Designing a minibinder for a Flavobacteriaceae DUF4412 domain-containing protein

Target sequence: MKTIKHLTILLLLLVSTSTISQTLNKGFVKYEMISDDEDMAMIGAITMINYFDENQSAVEINMMGGLMITKVYTKYSNPNDLIMTMDAMGQKYEITEIKDKDATGNAFGQLDNIESVKYDKKDTKEISGYKCHKAEIKYSDGKTAVFYITNKINQKAMQNPNQKVQLEGYPLEMEITSEEGIVKIIATEVSKNLPSGSFIVPSGFEKVTMEEFQQKMGG

Starting binder: MSNQGNIQFIVFDFFIKIVEAFKKFIKRLKESDDDDGDEAFKDFMEELMDAMDDFMNKLKKDR

This is the structural model for those sequences.
């Protein structure tokens, strides 16, 4: 009788400690760059927070410990209403028009093209409470990446039909190897609780075109 | 609707480009004399603004 009670208690403890990750369809994911470089730690971390619900996203990229913060507000049903803001050392801009893409677009098109993905579902780790598995990515420009992805986070996202290969899963860890060295990014927080005002575009920012913004910041 | 792309990957590509640009900036500060800092920051800002413009183009282009 006592041995049966210990097995029952142990089974209840095992069940109670089993993490059943609920699929996240709205909330936020916070990422941080991991660096062994002391100088990058002294200047401040780069972080990204992706806030999302069923209809929209807001992405915040915080640089240099808050000295430069860019935010992008997107509605999935109307992506032409995209709003980008920049707070650069207290200079606050809302960027409303894009630059002539012929001057800028060619350099970035090659870097975001995935050539192949190899999944290894036996190579697993837990990141911020989510079970992830390895994905090995080769980009068309020769860059390579190792991601750890989960199927338990589903941001409603527009499919890019021009992308030949899609990543099947939500990345919570990314290690990219390029000619600039290794960049490692990890999700440090995942939450279903959207902060109040996550999708509110700040008022009082100076409205500029991308061209005007570039003139003001770089001259 | 030709560019309903996976916004997650467009956002991640944008973030990665910013991190790479920032890493270049820090490396240049570490390797340079005091006089090169303003030029290094200017080059970082140009890379950042180009990444921002490319990101907005990718999200608006096929509309």
């Amino acid at each position: 009788m006592k041995t049966i009670k210990h097995l029952t208690i142990l089974l209840l403890l095992l069940v109670s400690t089993s993490t059943i990750s609920q699929t996240l369809n709205k909330g936020f994911v916070k990422y941080e760059m991991i660096s062994d470089d002391e100088d990058m730690a002294m200047i401040g971390a780069i972080t990204m927070i992706n806030y999302f619900d069923e209809n929209q996203s807001a992405v915040e990229i915080n640089m240099m410990g808050g000295l430069m913060i860019t935010k992008v507000y997107t509605k999935y049903s109307n992506p032409n209403d995209l709003i980008m803001t920049m707070d650069a050392m207290g200079q606050k801009y809302e960027i409303t028009e894009i630059k002539d893409k012929d001057a800028t677009g060619n350099a970035f098109g090659q870097l975001d093209n995935i050539e192949s993905v190899k999944y290894d579902k036996k190579d697993t780790k837990e990141i911020s409470g989510y079970k992830c598995h390895k994905a090995e990515i080769k980009y068309s420009d020769g860059k390579t990446a190792v991601f750890y992805i989960t199927n338990k986070i589903n941001q409603k996202a527009m499919q890019n039909p021009n992308q030949k290969v899609q990543l099947e899963g939500y990345p919570l860890e990314m290690e990219i190897t390029s000619e600039e060295g290794i960049v490692k990014i990890i999700a440090t927080e995942v939450s279903k609780n959207l902060p109040s005002g996550s999708f509110i575009v700040p008022s009082g920012f100076e409205k500029v075109t991308m061209e005007e913004f570039q003139q003001k910041m770089g001259g | 609707m030709s560019n309903q792309g996976n916004i997650q990957f467009i956002v991640f590509d944008f973030f990665i480009k910013i991190v790479e640009a920032f890493k270049k900036f820090i490396k240049r500060l570490k390797e340079s004399d005091d006089d090169d800092g303003d030029e290094a920051f200017k080059d970082f800002m140009e890379e950042l603004m180009d990444a921002m413009d490319d990101f907005m183009n990718k999200l608006k282009k096929d509309r």

All structures and binding changes described here are computed predictions, not laboratory measurements.

Round 1. Under F15→S/I16→V/F41→Y/F44→M, predicted binding is far worse. The binder no longer finds a reliable placement. In the starting design, F15 on the first helix lies among target I46, T47, M48, I61 and I185, and I16 meets target I176. On the second helix, F44 covers target M64 and M68, while F41 is peripheral. A small polar serine in F15's hydrophobic site is the likeliest culprit, though it is not tested alone.

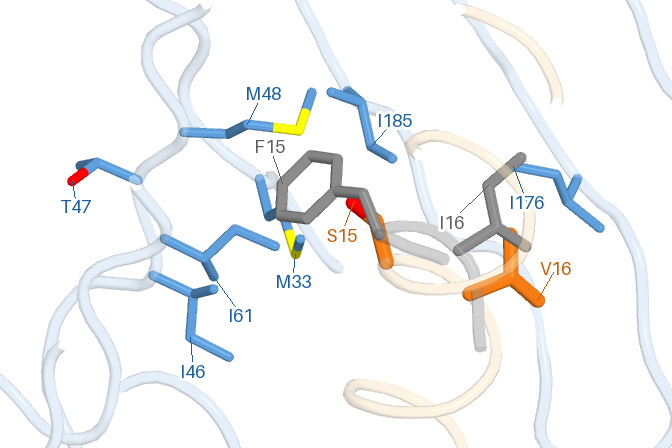
F15→S/I16→V near target I46, M48, I61 and I176, with old side chains gray, new ones orange and target residues blue. Throughout, dashed lines are the polar contacts of just the one model drawn; a bond that most other predictions lack is treated as absent in the text.

Round 2. Here S2→Y/N3→L is examined, and predicted binding is essentially unaffected. These N-terminal residues only graze the target's Q159–N162 loop, and their replacements merely brush target Q155 and Q159, so the added bulk seems to find nothing to fill.

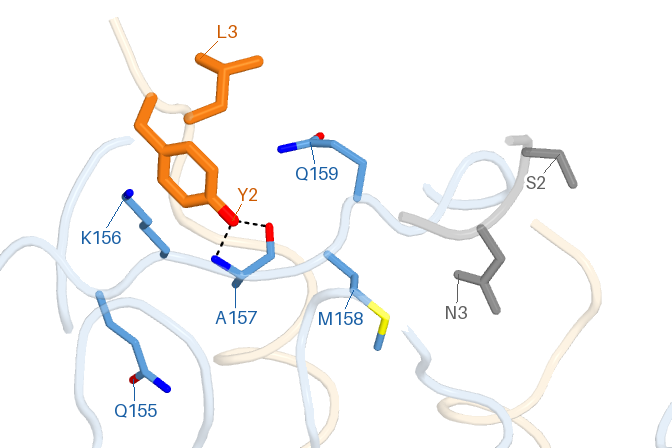
S2→Y/N3→L near target Q155 and Q159, with the old binder laid onto the new pose.

Round 3. If F14→Y/F55→L is introduced, the prediction is a large improvement, and this becomes the current lead. Y14 keeps the first helix's contact with target I61. On the second helix, L55 holds target V72 but lets go of M84. The binder's K60 also gains a hydrogen bond to the backbone of target T96. These modest differences do not explain so large a gain.

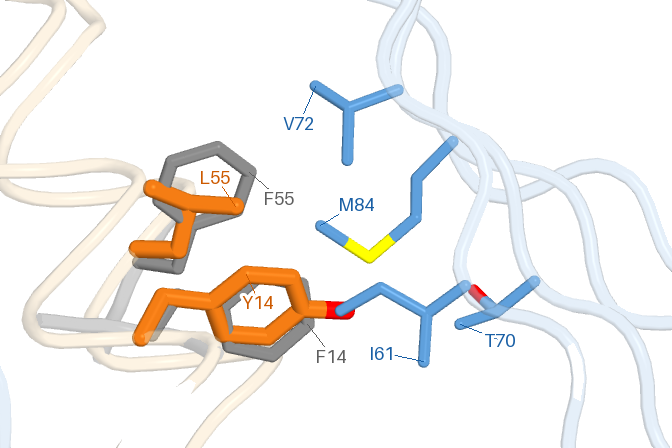
F14→Y/F55→L with target I61, T70, V72 and M84.

Round 4. Under E20→Q/D53→E/L55→F/L59→V, modelled binding is better, and all four are carried forward. Q20 gives up a salt bridge to target K143. The longer E53 stays against target M210, trades K99 for I98 and hydrogen-bonds to Q214. The restored F55 spans target V72, L82 and M84, while V59 keeps target L82 and exchanges M158 for P79. A better-seated second helix may be responsible, but no single change can be credited.

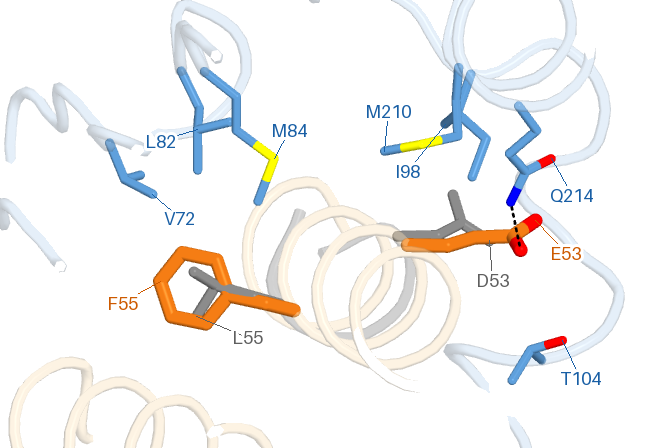
D53→E/L55→F with target V72, L82, M84, M210 and Q214.

Round 5. Here K23→R/N57→Q is examined, and computed binding stays about the same. R23, on the first helix, moves its hydrogen bond from the backbone of target I182 to that of E180. Where N57 hardly reached the target, Q57 lies along its I98, K101 and A103 and bonds to the backbone of D100 and D102. The extra contacts bring no net gain, and neither change is kept.

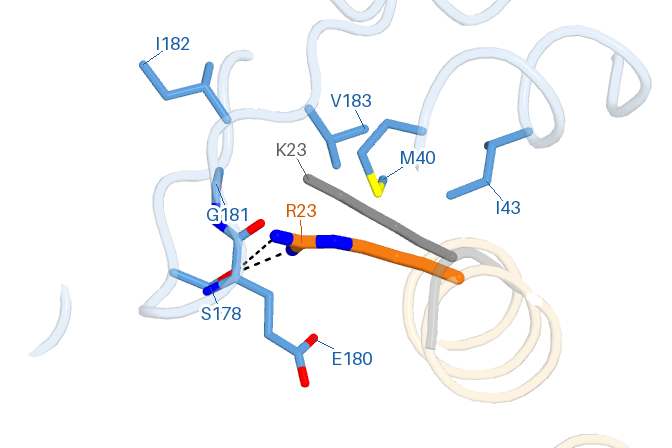
K23→R near target E180, I182 and V183.

Round 6. If Q20→L/N57→Q is introduced, the predicted verdict is improvement, giving a new lead. L20 rests on target V183, a hydrophobic partner that glutamine only skimmed. Q57 again reaches the target loop, now bonding to the backbone of D100 and A103. Comparison with round 5 points toward the leucine, although R23 could have masked a benefit from Q57 there.

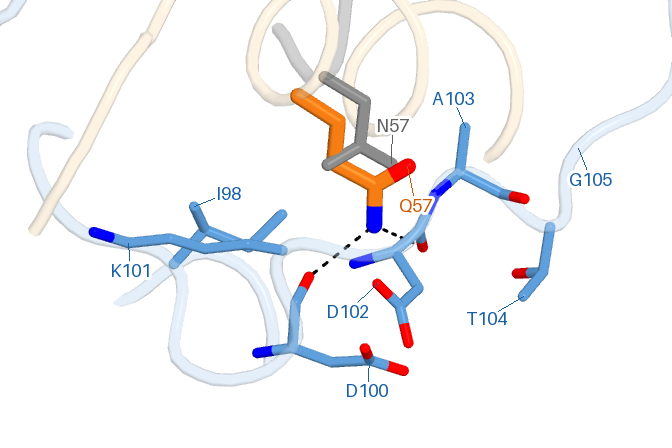
N57→Q beside target I98, D100, K101 and A103.

Round 7. Under Q4→K/I18→Q, predicted binding is much worse. Q4 lay against target Y76 and hydrogen-bonded to N154, whereas K4 has no stable partner. The binder's Q8 also loses its bonds to target N50 and S57. Midway along the helix, Q18 keeps target I61 and adds M63, but places a polar amide on a greasy surface. Either the lost anchoring or that mismatch could be the cause.

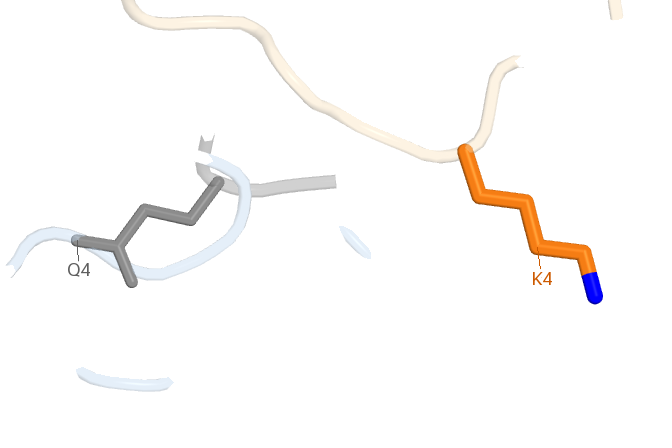
Q4→K, with the old binder laid onto the new pose and no target residue close enough to draw.

Round 8. Here N3→Y/L20→I/K60→T/K61→S is examined, with little effect on predicted binding. Y3 loses asparagine's hold on target Y76, and I20 shifts from target V183 to S178. In the binder's tail, T60 touches target N80 but forfeits lysine's hydrogen bonds to the N80 and T96 backbone, and position 61 remains unengaged. Those bonds appear dispensable.

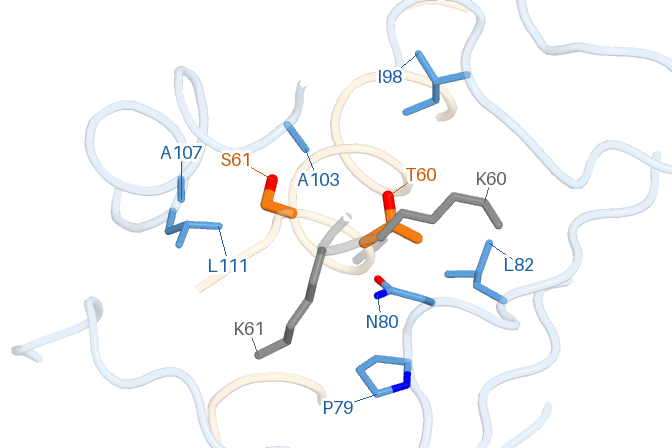
K60→T/K61→S near target P79, N80 and L82.

Round 9. If I26→G/M45→R/D54→S/R63→I is introduced, no real change is predicted. G26 gives up contact with target M40 and G44. R45 replaces hydrophobic contact with target M68 and M217 by a hydrogen bond to the M217 backbone. S54 is scarcely involved, and I63 meets target P79 while removing a positive charge near target K101. Small gains and losses may cancel.

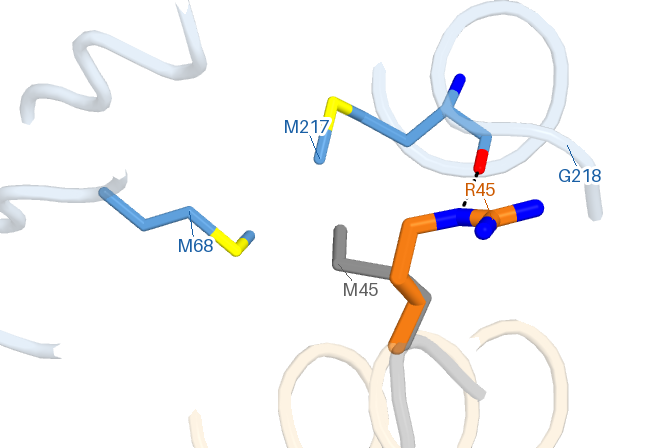
M45→R with target M68, M217 and G218.

Round 10. Under F9→M/F15→Y, modelled binding is about the same. M9 keeps target L111 and M158, covering less than phenylalanine did. Y15 preserves all of F15's neighbours and adds a hydrogen bond to the backbone of target I46. The site accepts a hydroxyl, plausibly because the ring still fills it and the hydroxyl has a partner.

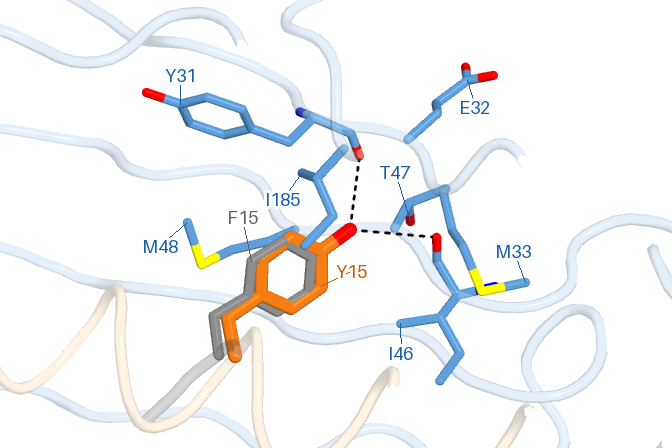
F15→Y among target Y31, I46, M48 and I185.

Round 11. Here F9→M/F15→Y/I16→V/V19→I is examined, and predicted binding is diminished. The first two changes were tolerated together, which implicates the other pair, at least in this background. The shorter V16 loses target M174, while the larger I19 adds target V183 to its M33, I46 and I185 contacts. The binder shifts, and its Q4 leaves target Y76. Side-chain size seems to matter along this face, even among hydrophobic residues.

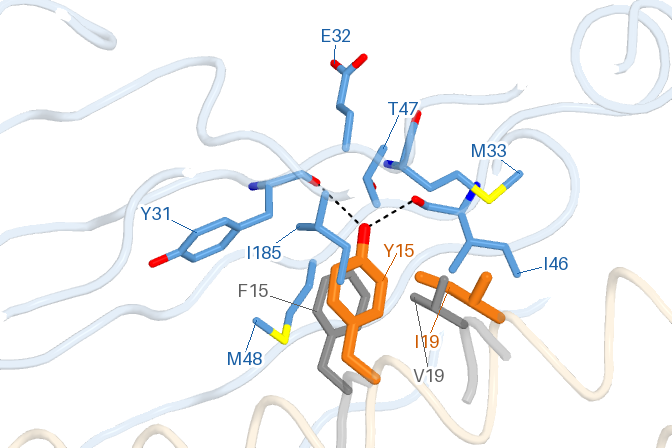
F15→Y/V19→I with target Y31, M33, I46 and I185.

Round 12. If F12→V/K60→H is introduced, impairment is predicted. F12 occupies a broad pocket of target Y31, M48, L111, M158, Y170, P171 and M174. Valine retains only the last two and picks up F147, and the binder moves. H60 keeps the backbone bond to target N80. Since position 60 tolerated threonine, an underfilled pocket at 12 is the likelier explanation.

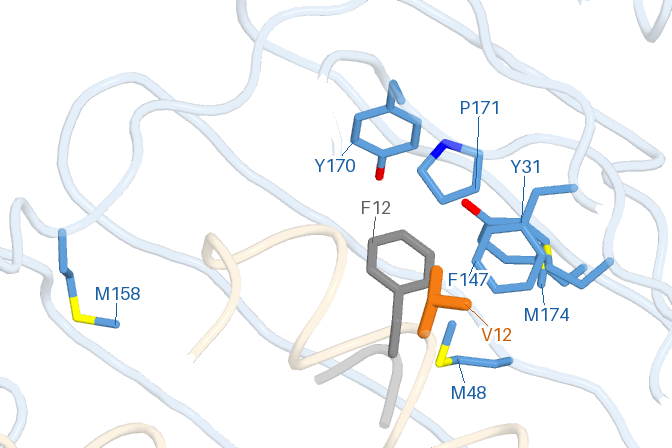
F12→V with target Y31, M48, F147, P171 and M174.

Round 13. Under N6→H/R63→N, computed binding is essentially unaffected. Near the start of the first helix, H6 turns a glancing contact into hydrogen bonds with target Q159 and N160, and leans on P161. N63 removes the charge near target K101 but finds no partner. Polar bonds at this edge may gain little over bonds to water.

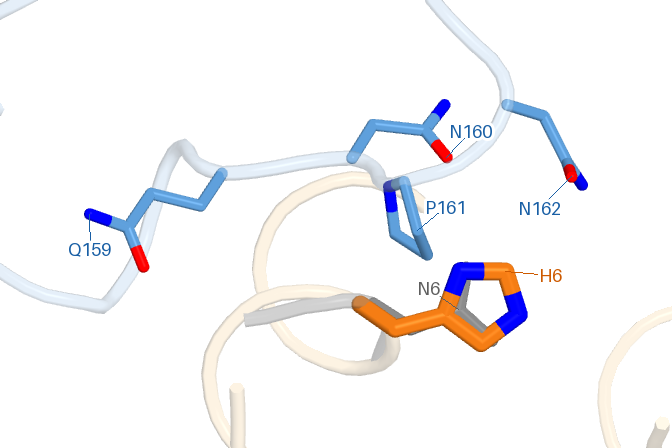
N6→H beside target Q159, N160 and P161.

Round 14. Here F55→M/R63→P is examined, and predicted binding hardly moves. M55 reaches target V72 and M84 just as the ring did, suggesting that this patch does not need an aromatic. The terminal P63 only brushes target P79.

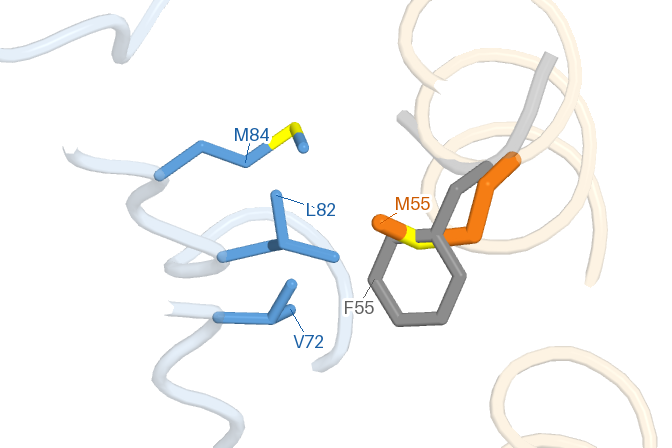
F55→M with target V72, L82 and M84.

Round 15. If F9→M/M52→K/D62→N/R63→N is introduced, a large impairment is predicted. M52, on the second helix, sat among target M84, M86 and F213, and lysine keeps only M84. M9's contacts become slight, N62 is marginal and N63 touches target N80. Both M9 and N63 were tolerated earlier, and D62 had no steady partner, so suspicion falls on putting a charge into the hydrophobic site at 52.

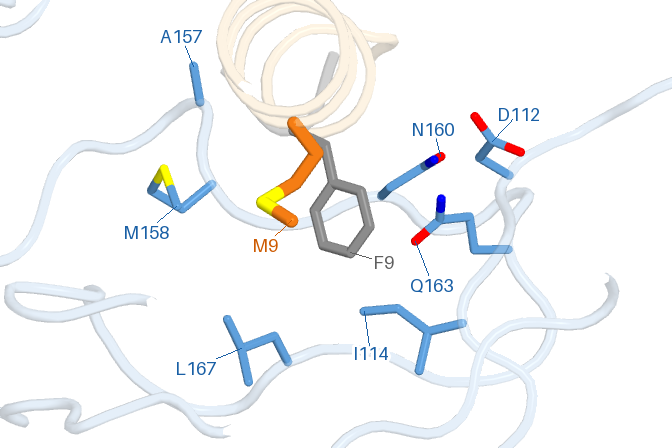
F9→M near target I114, M158 and L167.

Round 16. Under F22→H/F41→Y, predicted binding is about the same. H22 loses target M33 and A45 but keeps G44, I46 and M64, adding M63 and a hydrogen bond to the M64 backbone. Y41 extends from target M68 to M64 and M89. Both sites seem to accept a more polar ring.

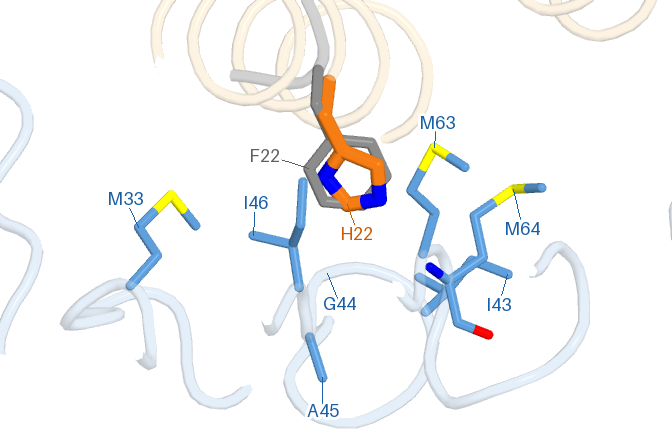
F22→H with target M33, G44, I46 and M64.

Round 17. Here F55→I/R63→M is examined, and modelled binding is largely unaffected. I55 keeps target M84 but loses V72, while M63 in the binder's tail meets target P79. Position 55 again appears forgiving of different hydrophobic shapes.

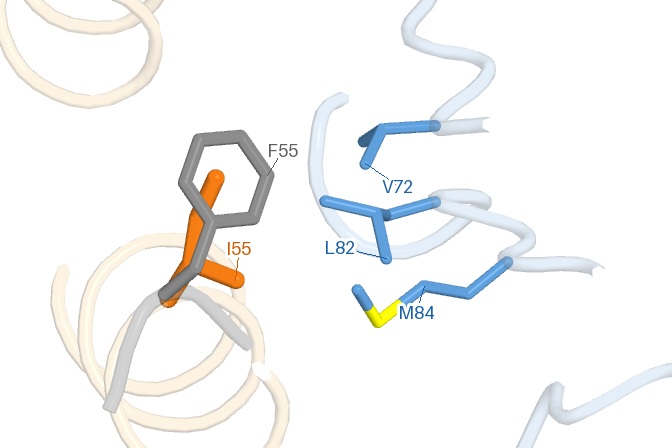
F55→I with target V72, L82 and M84.

Round 18. If N3→K/F12→I/Q57→E/K60→A is introduced, the prediction is severe impairment. I12 loses target M48, L111, M158 and Y170, and the binder shifts, as it did with valine. E57 keeps only target I98 and loses its backbone hydrogen bonds, perhaps repelled by the acidic target D100. K3 and A60 retain only faint contacts. Losing the ring at 12 is the common thread with round 12, although the other changes may add to the damage.

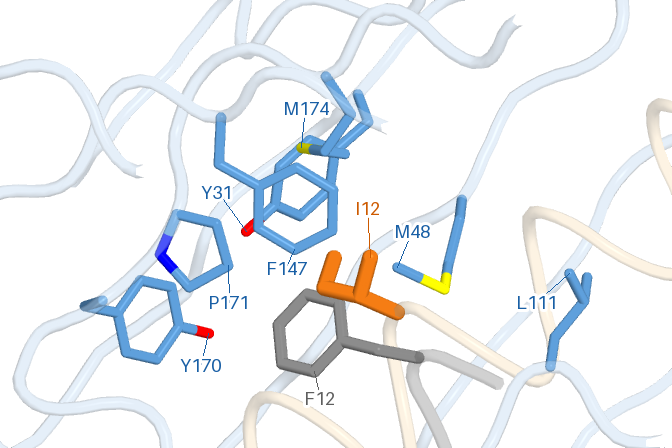
F12→I with target Y31, M48, F147, P171 and M174.

The best design is the lead from round 6, predicted to bind far better than the start and with a confidently modelled interface. It carries F14→Y/E20→L/D53→E/N57→Q/L59→V.

Final binder: MSNQGNIQFIVFDYFIKIVLAFKKFIKRLKESDDDDGDEAFKDFMEELMDAMEDFMQKVKKDR

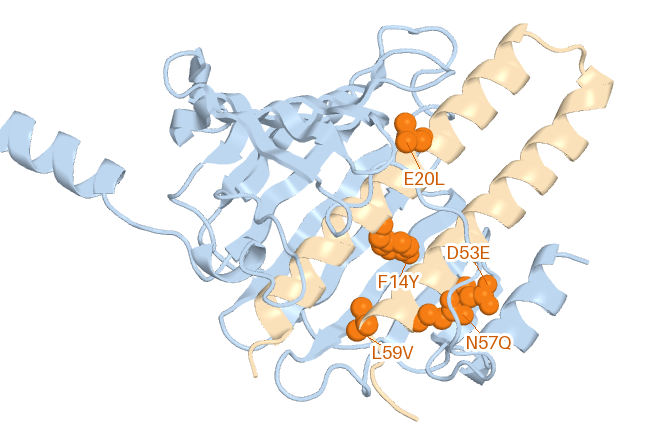
The final complex, with the target pale blue, the binder pale orange and side chains that differ from the start as orange spheres.

The predictions favor two binder helices laid over the target's methionine-rich hydrophobic surface. On the first, they favor aromatic rings at 12 and 15, with phenylalanine at 12 and either phenylalanine or tyrosine at 15, supported by I16, I18 and V19. Y14 and L20 each arrived with a gain, and Q4 and Q8 supply polar anchors. On the second helix, they favor methionine at 52, against target M84, M86 and F213, and a hydrophobic residue of almost any tested shape at 55. E53 and Q57 reach hydrogen-bond partners at the rim. The binder's extreme ends tolerate many changes but show no clear gain from them.

The predictions argue against shrinking 12 or 15, resizing 16 and 19 together, or placing polar or charged groups at 18 and 52. Because these changes were all made alongside others, each warning remains an inference.